# A nanobody against a Bacillaceae HD domain-containing protein

The nanobody covered a mostly helical surface of its target, an HD domain-containing protein from Bacillaceae. One side of the patch was rich in glutamates, and the other presented a tryptophan among polar and charged side chains. All structures and binding outcomes here were computed, and none was tested experimentally.

Target sequence: MKAGYEDDIIAAGILHDCVEDTELTIDQLKNVFGLKIASIVEGCSEPDKSLPWETRKEHSIEFLKGASEDIRAVACADKLHNIKSIIADFNQEGDKVWQRFNRGKVQQEWYYRSIAESLGHISRFPLVDDLKEEINRLFY

Starting nanobody: QVQLVESGGGLVQPGRSLRLSCAASGYPISDYVMAWYRQAPGKQRELVASILTSGSTYYADSVKGRFTISRDNGKNTVYLQMNSLKPEDTAVYYCNVIPDGYWGQGTQVTVSS

Here is the predicted structure of the unmutated complex.
């Protein structure tokens, strides 16, 4: 990452995907990788996927507003990666990209703009500025 | 059937205030994320503010510190208090229910000398 964050932040990003896609638990992460990485992964994870999309996103928006710098950095990098992927797909297929999402363009814009505000609330670090720039590129 | 009706727009001088209202019918607004958007002539709609089911609020950078979103669950109404208005705030303002994407008809705000 251009911001110079540690290998622990990169590892947490990779493991975040693993927890979401498998039955791997936070306690298992603590045992194998230690408290720092497990705490970052837990902070970036959505609590209950059976909840409505809006409820899950509200939880993330509120949590990240007060989260530690390491958690906010990992979450910001994850969102930046996701939005760059959406932009790449939009360049290939236009507005059809929105059909892949549980919600349409309006709801996705609300989410990304809200999460970016939360990530920069305590302190505005360069990765947040990068994220806001890509948000404007996609939605304007 | 869900219906959103915005009101409270008008012509005001720079530096003045307006309060917009969005009356909802068909479901309780307390259960949903509510938002205000605006669209200036020839521009795309932009998110202005939102209020979460918890009551937490979020604002676009361009209005932060000047606008306040709130709601009255008893009246099933969302408000946007707009202070220190600037010509750049001139737009049609819409309220929206984020989960369902329903839009009201909009209310015009014009800030001009």
């Amino acid at each position: 990452m251009k911001a110079g964050y540690e290998d622990d932040i990169i590892a947490a990003g990779i493991l975040h995907d693993c927890v979401e896609d498998t039955e791997l638990t936070i306690d298992q992460l603590k045992n194998v990788f230690g408290l720092k990485i497990a705490s970052i992964v837990e902070g970036c994870s959505e609590p209950d996927k059976s909840l409505p999309w809006e409820t899950r996103k509200e939880h993330s928006i509120e949590f990240l507003k007060g989260a530690s710098e390491d958690i906010r950095a990992v979450a910001c990098a994850d969102k930046l990666h996701n939005i760059k992927s959406i932009i790449a797909d939009f360049n290939q297929e236009g507005d059809k990209v929105w059909q892949r999402f549980n919600r349409g363009k309006v709801q996705q814009e609300w989410y990304y703009r809200s999460i970016a505000e939360s990530l920069g609330h305590i302190s505005r670090f360069p990765l947040v500025d990068d994220l806001k720039e890509e948000i404007n590129r996609l939605f304007y | 059937q869900v219906q959103l009706v915005e009101s409270g727009g008008g012509l005001v001088q720079p530096g003045r205030s307006l309060r917009l209202s969005c009356a909802a019918s068909g479901y309780p607004i307390s259960d949903y994320v509510m938002a205000w958007y605006r669209q200036a002539p020839g521009k795309q709609r932009e998110l202005v503010a939102s209020i979460l089911t918890s009551g937490s609020t979020y604002y676009a950078d361009s209005v932060k510190g000047r606008f306040t979103i709130s709601r009255d669950n008893g009246k099933n109404t969302v408000y946007l208090q707009m202070n220190s208005l600037k010509p750049e705030d001139t737009a049609v303002y819409y309220c929206n229910v984020i989960p369902d994407g329903y839009w009201g008809q909009g209310t015009q705000v014009t800030v001009s000398s």

Residues are numbered sequentially along each chain, without an antibody numbering scheme. In the starting model, binder L52, T53 and S54 of CDR2 faced the acidic helix carrying target E58 and E62. Binder V33, L47, S50 and I98 gathered around target W110, while P99 of CDR3 lay against target E54. The framework also took part, reaching target V106, E109, E117, K132 and Y140.

## CDR2 and CDR3 along the acidic helix

Benchmarked against the starting design, the L52I and P99H mutant ranked far higher for predicted binding. In CDR2, leucine had touched target E58 and E62, whereas isoleucine touched only E58. In CDR3, histidine lay against target E54, as proline had. Binder Y37 gained contact with target V106, and the framework's salt bridges to target E109 and K132 disappeared. These changes did not readily explain so large a gain. Both substitutions were carried forward.

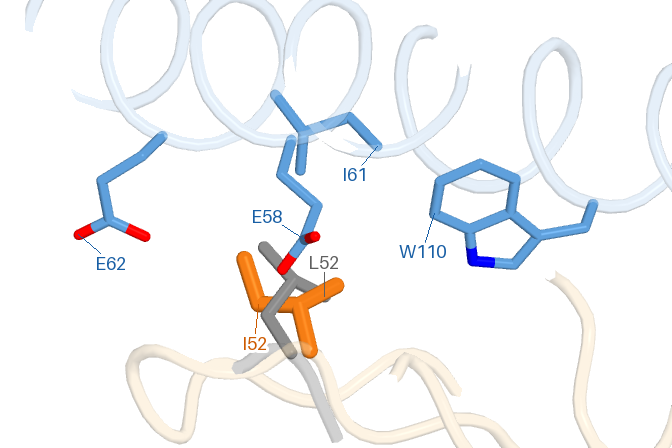
L52I beside target E58, I61, E62 and W110, with the old side chain in gray, the new one in orange and target residues in blue. Each close-up shows one of several predicted models, with close polar atoms joined by dashes; the discussion ignores those that don't recur across predictions.

I52K with H99K was predicted to destabilize the complex severely. The replaced side chains had rested on target E58 and E54, so lysines might have seemed a natural match, but the mutant could not be placed reliably on the target. Complementary charge was apparently not enough, and both lysines were dropped.

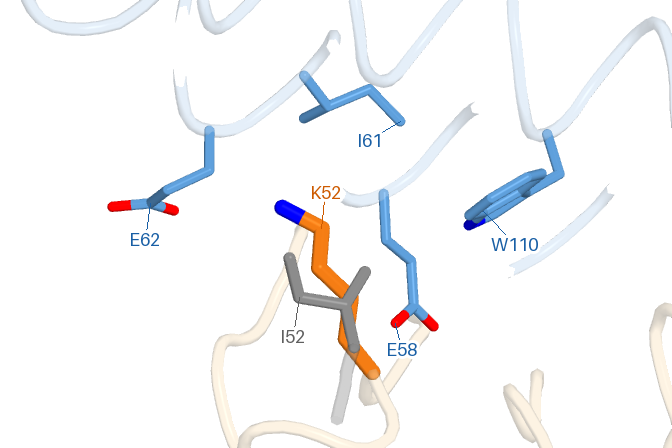
I52K near target E58, I61, E62 and W110.

The mutant combining V33I, S50T, T53R and H99Q showed better predicted binding. In CDR1, the larger I33 reached target E54 while still touching E58 and W110. Binder T50 exchanged serine's hydrogen bond to W110 for a packing contact, and Q99 stayed against E54. Binder R53 kept the backbone hydrogen bond to target E58, formed a salt bridge with it and hydrogen-bonded to target T55. Fuller packing and charge pairing could each have helped, and all four substitutions entered the best design so far.

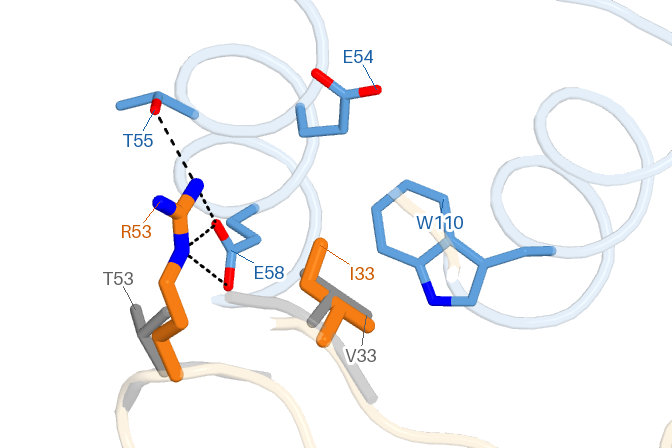
T53R and V33I with target E54, T55, E58 and W110.

Together, T50G, R53L, S54L and Y58L were predicted to make the binder far less potent at binding than the best design so far. No dependable bound structure emerged. These CDR2 substitutions removed the threonine against target W110, the arginine paired with E58, the serine bonded to E62 and the tyrosine lying on I61 and S114. Losing so much polar chemistry at once may have been too costly, and none was kept.

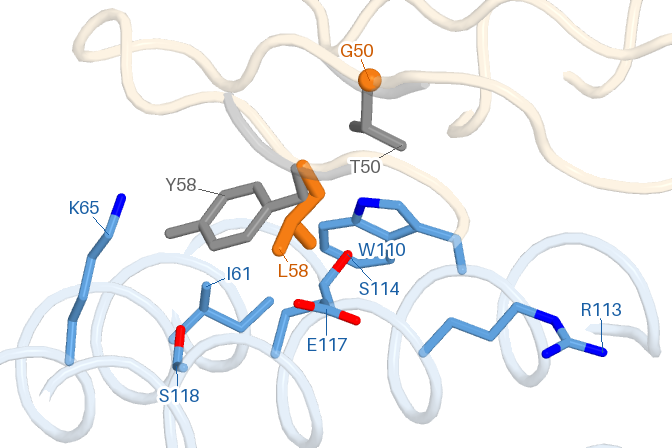
Y58L and T50G laid onto the earlier design's pose, near target I61, W110, R113, S114 and E117.

## The loops around target E54, Q107 and W110

Compared with the best design so far, the P28T, I52L, R53T and I98M mutant ranked about equally for predicted binding. Binder position 28 had no stable target contact before or after, and M98 reproduced isoleucine's contacts with target Q107 and W110. Binder T53 gave up the salt bridge to E58 and the bond to T55, but L52 reached W110, and binder Y58 gained contacts with target K65 and S118. Gains may have offset losses. The mutant was not adopted.

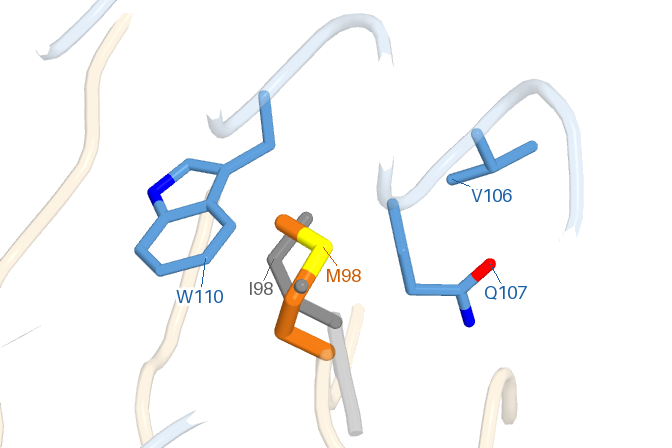
I98M beside target V106, Q107 and W110.

The modelled outcome of I33V with Q99E was a less stable complex. The shorter valine no longer reached target E54. Binder E99 still touched E54 but brought a negative charge close to target E58. Elsewhere, binder R53 lost its hydrogen bond to target T55, while Y58 gained one to target E62. Reduced packing and repulsion were both plausible causes, so neither substitution could take the blame alone. I33 and Q99 stayed.

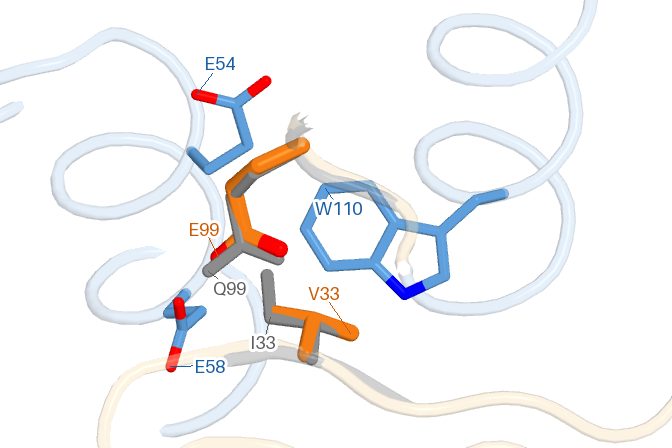
I33V and Q99E with target E54, E58 and W110.

The R53N and Q99A mutant showed far poorer predicted binding, and its position on the target was uncertain. Asparagine lacked the reach and charge with which arginine had engaged target T55 and E58, and alanine offered little to replace glutamine against target E54. Either shortening could have mattered, and both were discarded.

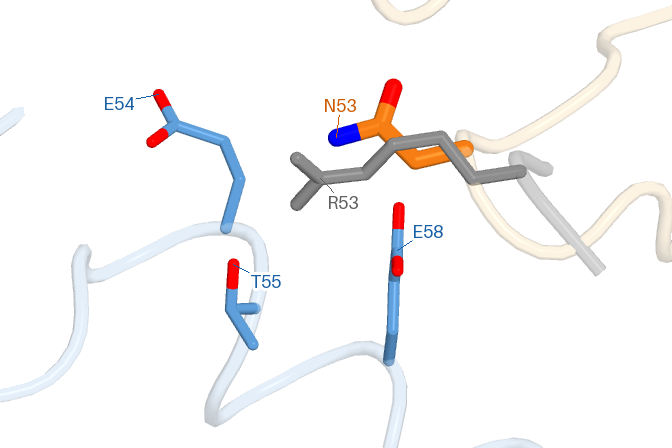
R53N near target E54, T55 and E58.

Y59N with I98V was expected to leave the binder less potent at binding than the best design so far. Binder position 59 only grazed target E117 with either side chain. V98 preserved the backbone hydrogen bond to target Q107 and still lay against Q107 and W110. The contacts therefore did not explain the decline, although valine may have filled the space less snugly. Neither substitution was retained.

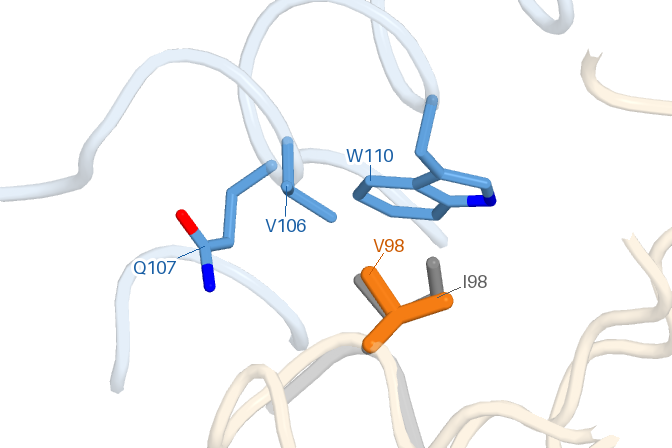
I98V beside target V106, Q107 and W110.

## CDR1 and CDR2 around target E58 and E62

Set against the best design so far, the I52D and S54L mutant ranked higher for predicted binding. Binder D52 lost isoleucine's contact with target E62 and sat against E58 despite their like charges. L54 traded serine's hydrogen bond to E62 for contact with E58. Nearby, binder S56 gained a hydrogen bond to target K65, Y58 shifted from target I61 to R113, and L47 moved from target R113 to E109. Binder D61 lost its salt bridge to target K132.

A leucine can lie along the carbon stem of a glutamate, and that packing or the wider rearrangement may have outweighed the repulsion. Both substitutions were carried forward.

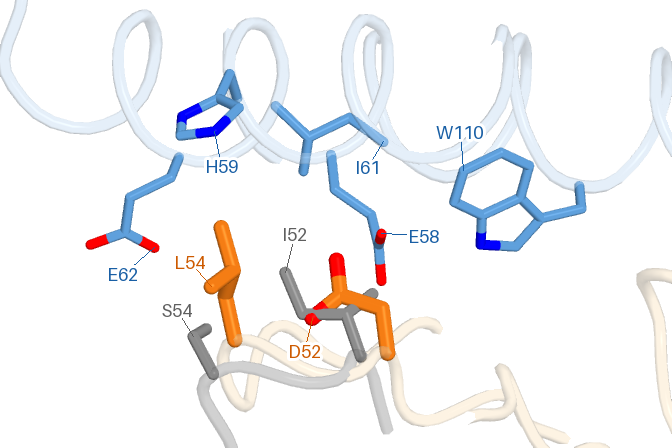
I52D and S54L with target E58, H59, I61, E62 and W110.

I33L with L54V strongly destabilized the modelled complex. Binder L33 touched the same target residues as isoleucine, but V54 made no lasting contact where leucine had met target E58. Binder R53 also stopped packing against E58, and S56 lost a hydrogen bond to target E62. This suggested a loosened CDR2, although the changed shape at position 33 could have contributed. The pair was set aside.

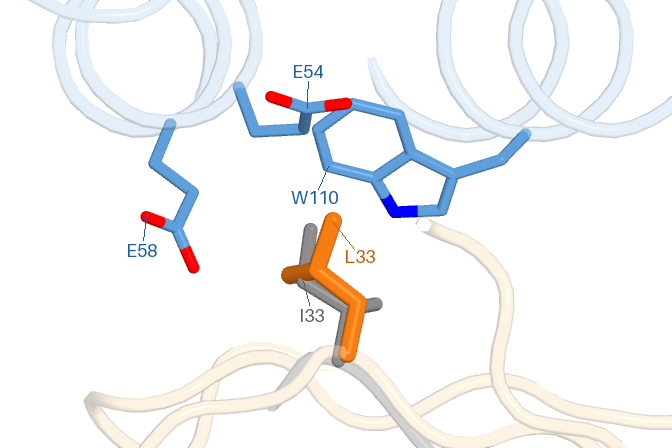
I33L beside target E54, E58 and W110.

The I33W and D52R mutant showed much poorer computed binding and yielded no trustworthy complex. Arginine might have relieved the like-charge pairing of binder D52 with target E58. Tryptophan, however, added considerable bulk where I33 had fitted against target E54, E58 and W110. Crowding at either position was a reasonable inference, and neither substitution was kept.

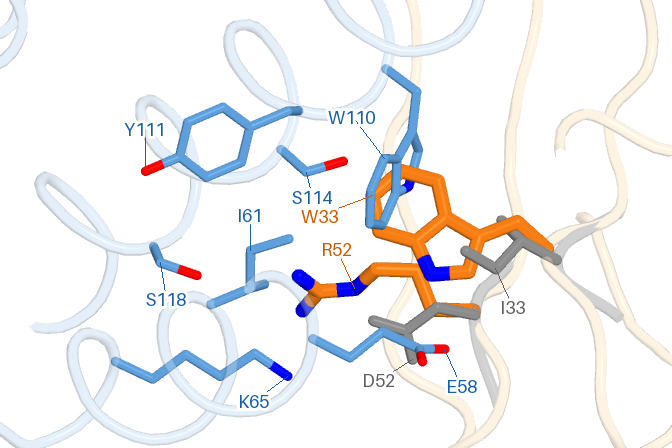
I33W and D52R laid onto the earlier design's pose, near target E58, I61, K65, W110 and Y111.

Combining I33V, T50A, L54H and S56E was predicted to weaken binding greatly relative to the best design so far. The model could not settle on a placement, leaving only the old contacts as a guide. Valine and alanine trimmed side chains that had touched target W110, and histidine replaced the leucine on target E58. Glutamate put a negative charge where binder S56 had bonded to target E62 and K65, possibly repelling E62. All four were dropped.

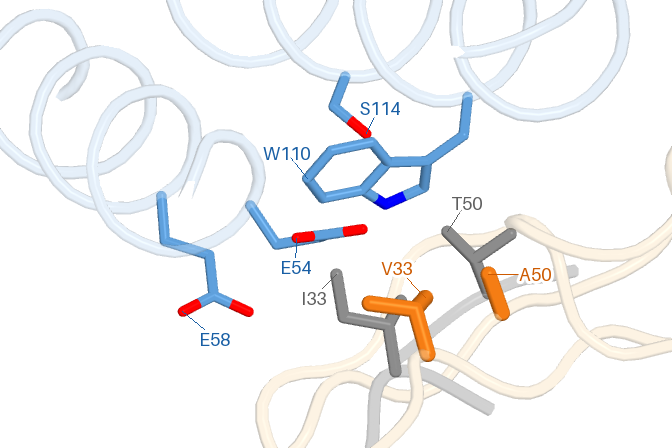
I33V and T50A with target E54, E58, W110 and S114.

## The span from the acidic helix to target W110 and R113

Benchmarked against the best design so far, the D52N, L54I, S56G and Y58P mutant ranked far lower for predicted binding. No reliable binding mode was found. Besides altering two side chains on target E58, it removed the serine hydroxyl that bonded to E62 and K65, and the tyrosine that bonded to R113 and lay across R113 and E117. Glycine and proline may also have disturbed the CDR2 backbone. None went forward.

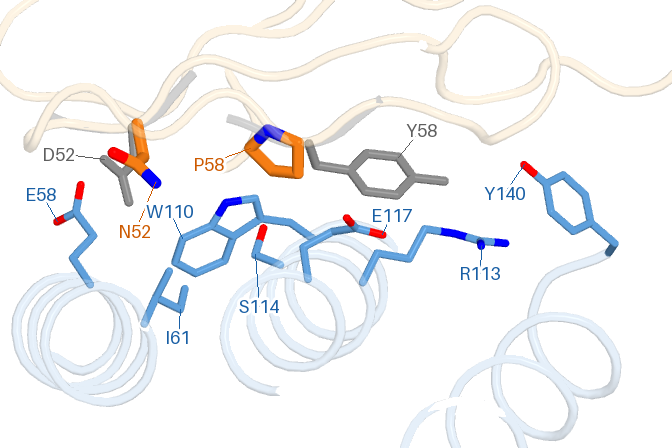
Y58P and D52N laid onto the earlier design's pose, near target E58, W110, R113 and E117.

The predicted outcome of D52F with S56G was a greatly destabilized complex, without a well-defined docking position. Phenylalanine removed the negative charge beside target E58 but introduced a large ring, while glycine again deleted the side chain that reached target E62 and K65. Bulk, lost hydrogen bonds or a more flexible loop could have been responsible. Binder D52 and S56 were retained.

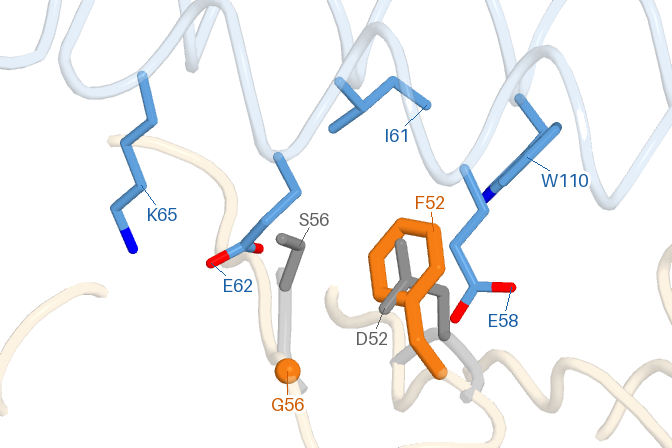
D52F and S56G with target E58, I61, E62, K65 and W110.

The R53K and I98M mutant showed far poorer modelled binding and could not be positioned with confidence. M98 had earlier preserved the contacts with target Q107 and W110, which cast suspicion on K53, though the surrounding sequence differed. Lysine kept the charge but lacked arginine's flat guanidinium group, which may have been better suited to engaging target T55 and E58 together. Neither substitution was adopted.

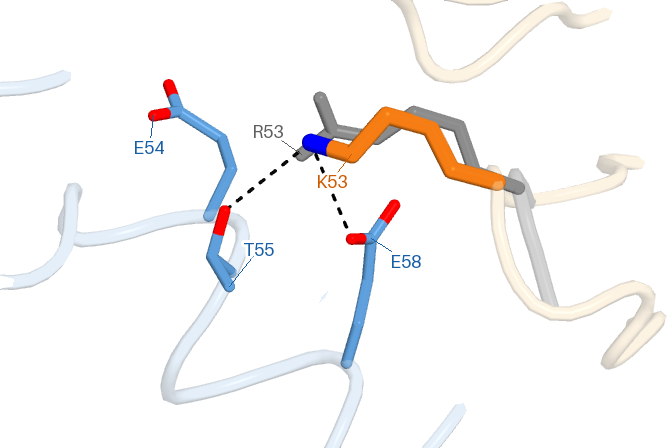
R53K near target E54, T55 and E58.

R53Q with Y58D was expected to render the binder far less potent at binding than the best design so far, and its bound arrangement was unresolved. Glutamine could not form arginine's salt bridge to target E58. Aspartate replaced the aromatic ring that had lain on target R113 and E117 with a short acid, which E117 may have repelled. Both were discarded.

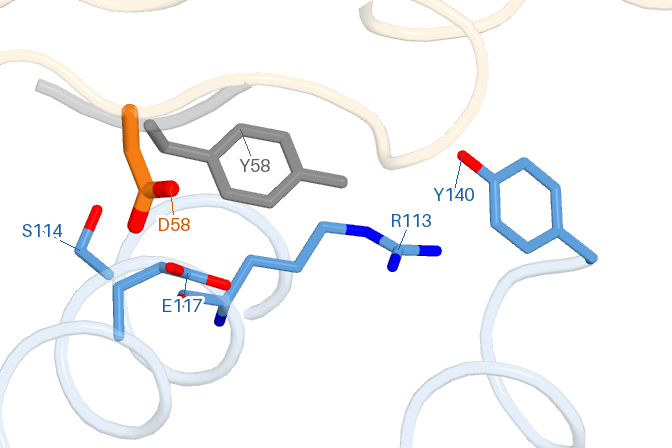
Y58D laid onto the earlier design's pose, near target R113, S114, E117 and Y140.

Compared with the best design so far, the I33V and T50S mutant ranked far lower for predicted binding. Each substitution restored a starting residue by removing a methyl group. Binder V33 kept target E58 and W110 but lost E54, and S50 only brushed W110 and S114, whereas threonine had packed against W110. Close packing in this region appeared to matter greatly, although the two effects were not separated. I33 and T50 stayed.

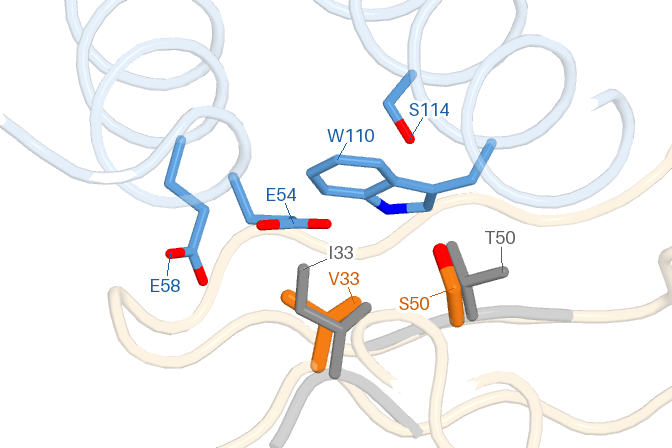
I33V and T50S with target E54, E58, W110 and S114.

## The whole interface

The best design overall was the one produced by I52D and S54L. It differed from the start by V33I, S50T, L52D, T53R, S54L and P99Q, ranked far higher for predicted binding, and had a confidently modelled interface.

Final nanobody: QVQLVESGGGLVQPGRSLRLSCAASGYPISDYIMAWYRQAPGKQRELVATIDRLGSTYYADSVKGRFTISRDNGKNTVYLQMNSLKPEDTAVYYCNVIQDGYWGQGTQVTVSS

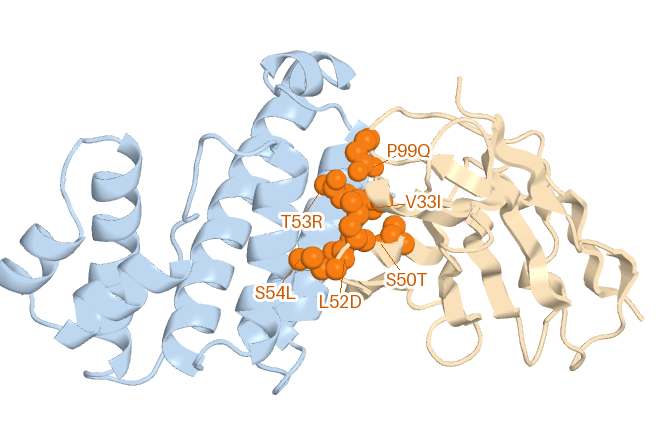
The whole final complex, with the target in pale blue, the binder in pale orange and side chains that differ from the start as orange spheres.

The predictions favored medium-sized, beta-branched side chains around target W110: binder I33, which also reached target E54 and E58, T50, and I98, which made a backbone hydrogen bond to target Q107. Methionine at 98 was tolerated in one combination. Beyond this cluster, binder Y58 covered target R113 and E117, and framework residues E46, L47 and K64 met target Y140, E109 and E117, respectively.

Along the acidic helix, the predictions favored surrounding target E58, with binder R53 supplying charge and hydrogen bonds and L54 supplying nonpolar contact. The small hydroxyl side chain of binder S56 suited target E62 and K65, and neutral Q99 suited target E54. Binder position 52 accommodated leucine, isoleucine or aspartate, depending on its neighbors.

The models disfavored mutants that shrank binder positions 33, 50 or 98, placed large aromatics at 33 or 52, charged position 99, or removed the S56 hydroxyl or Y58 ring. Mutants with lysine or arginine at 52 also fared badly, despite the nearby glutamates. Because every substitution was tested alongside others, these preferences remain inferences, but together they favored close fit and well-placed hydrogen bonds over simply adding positive charge against an acidic surface.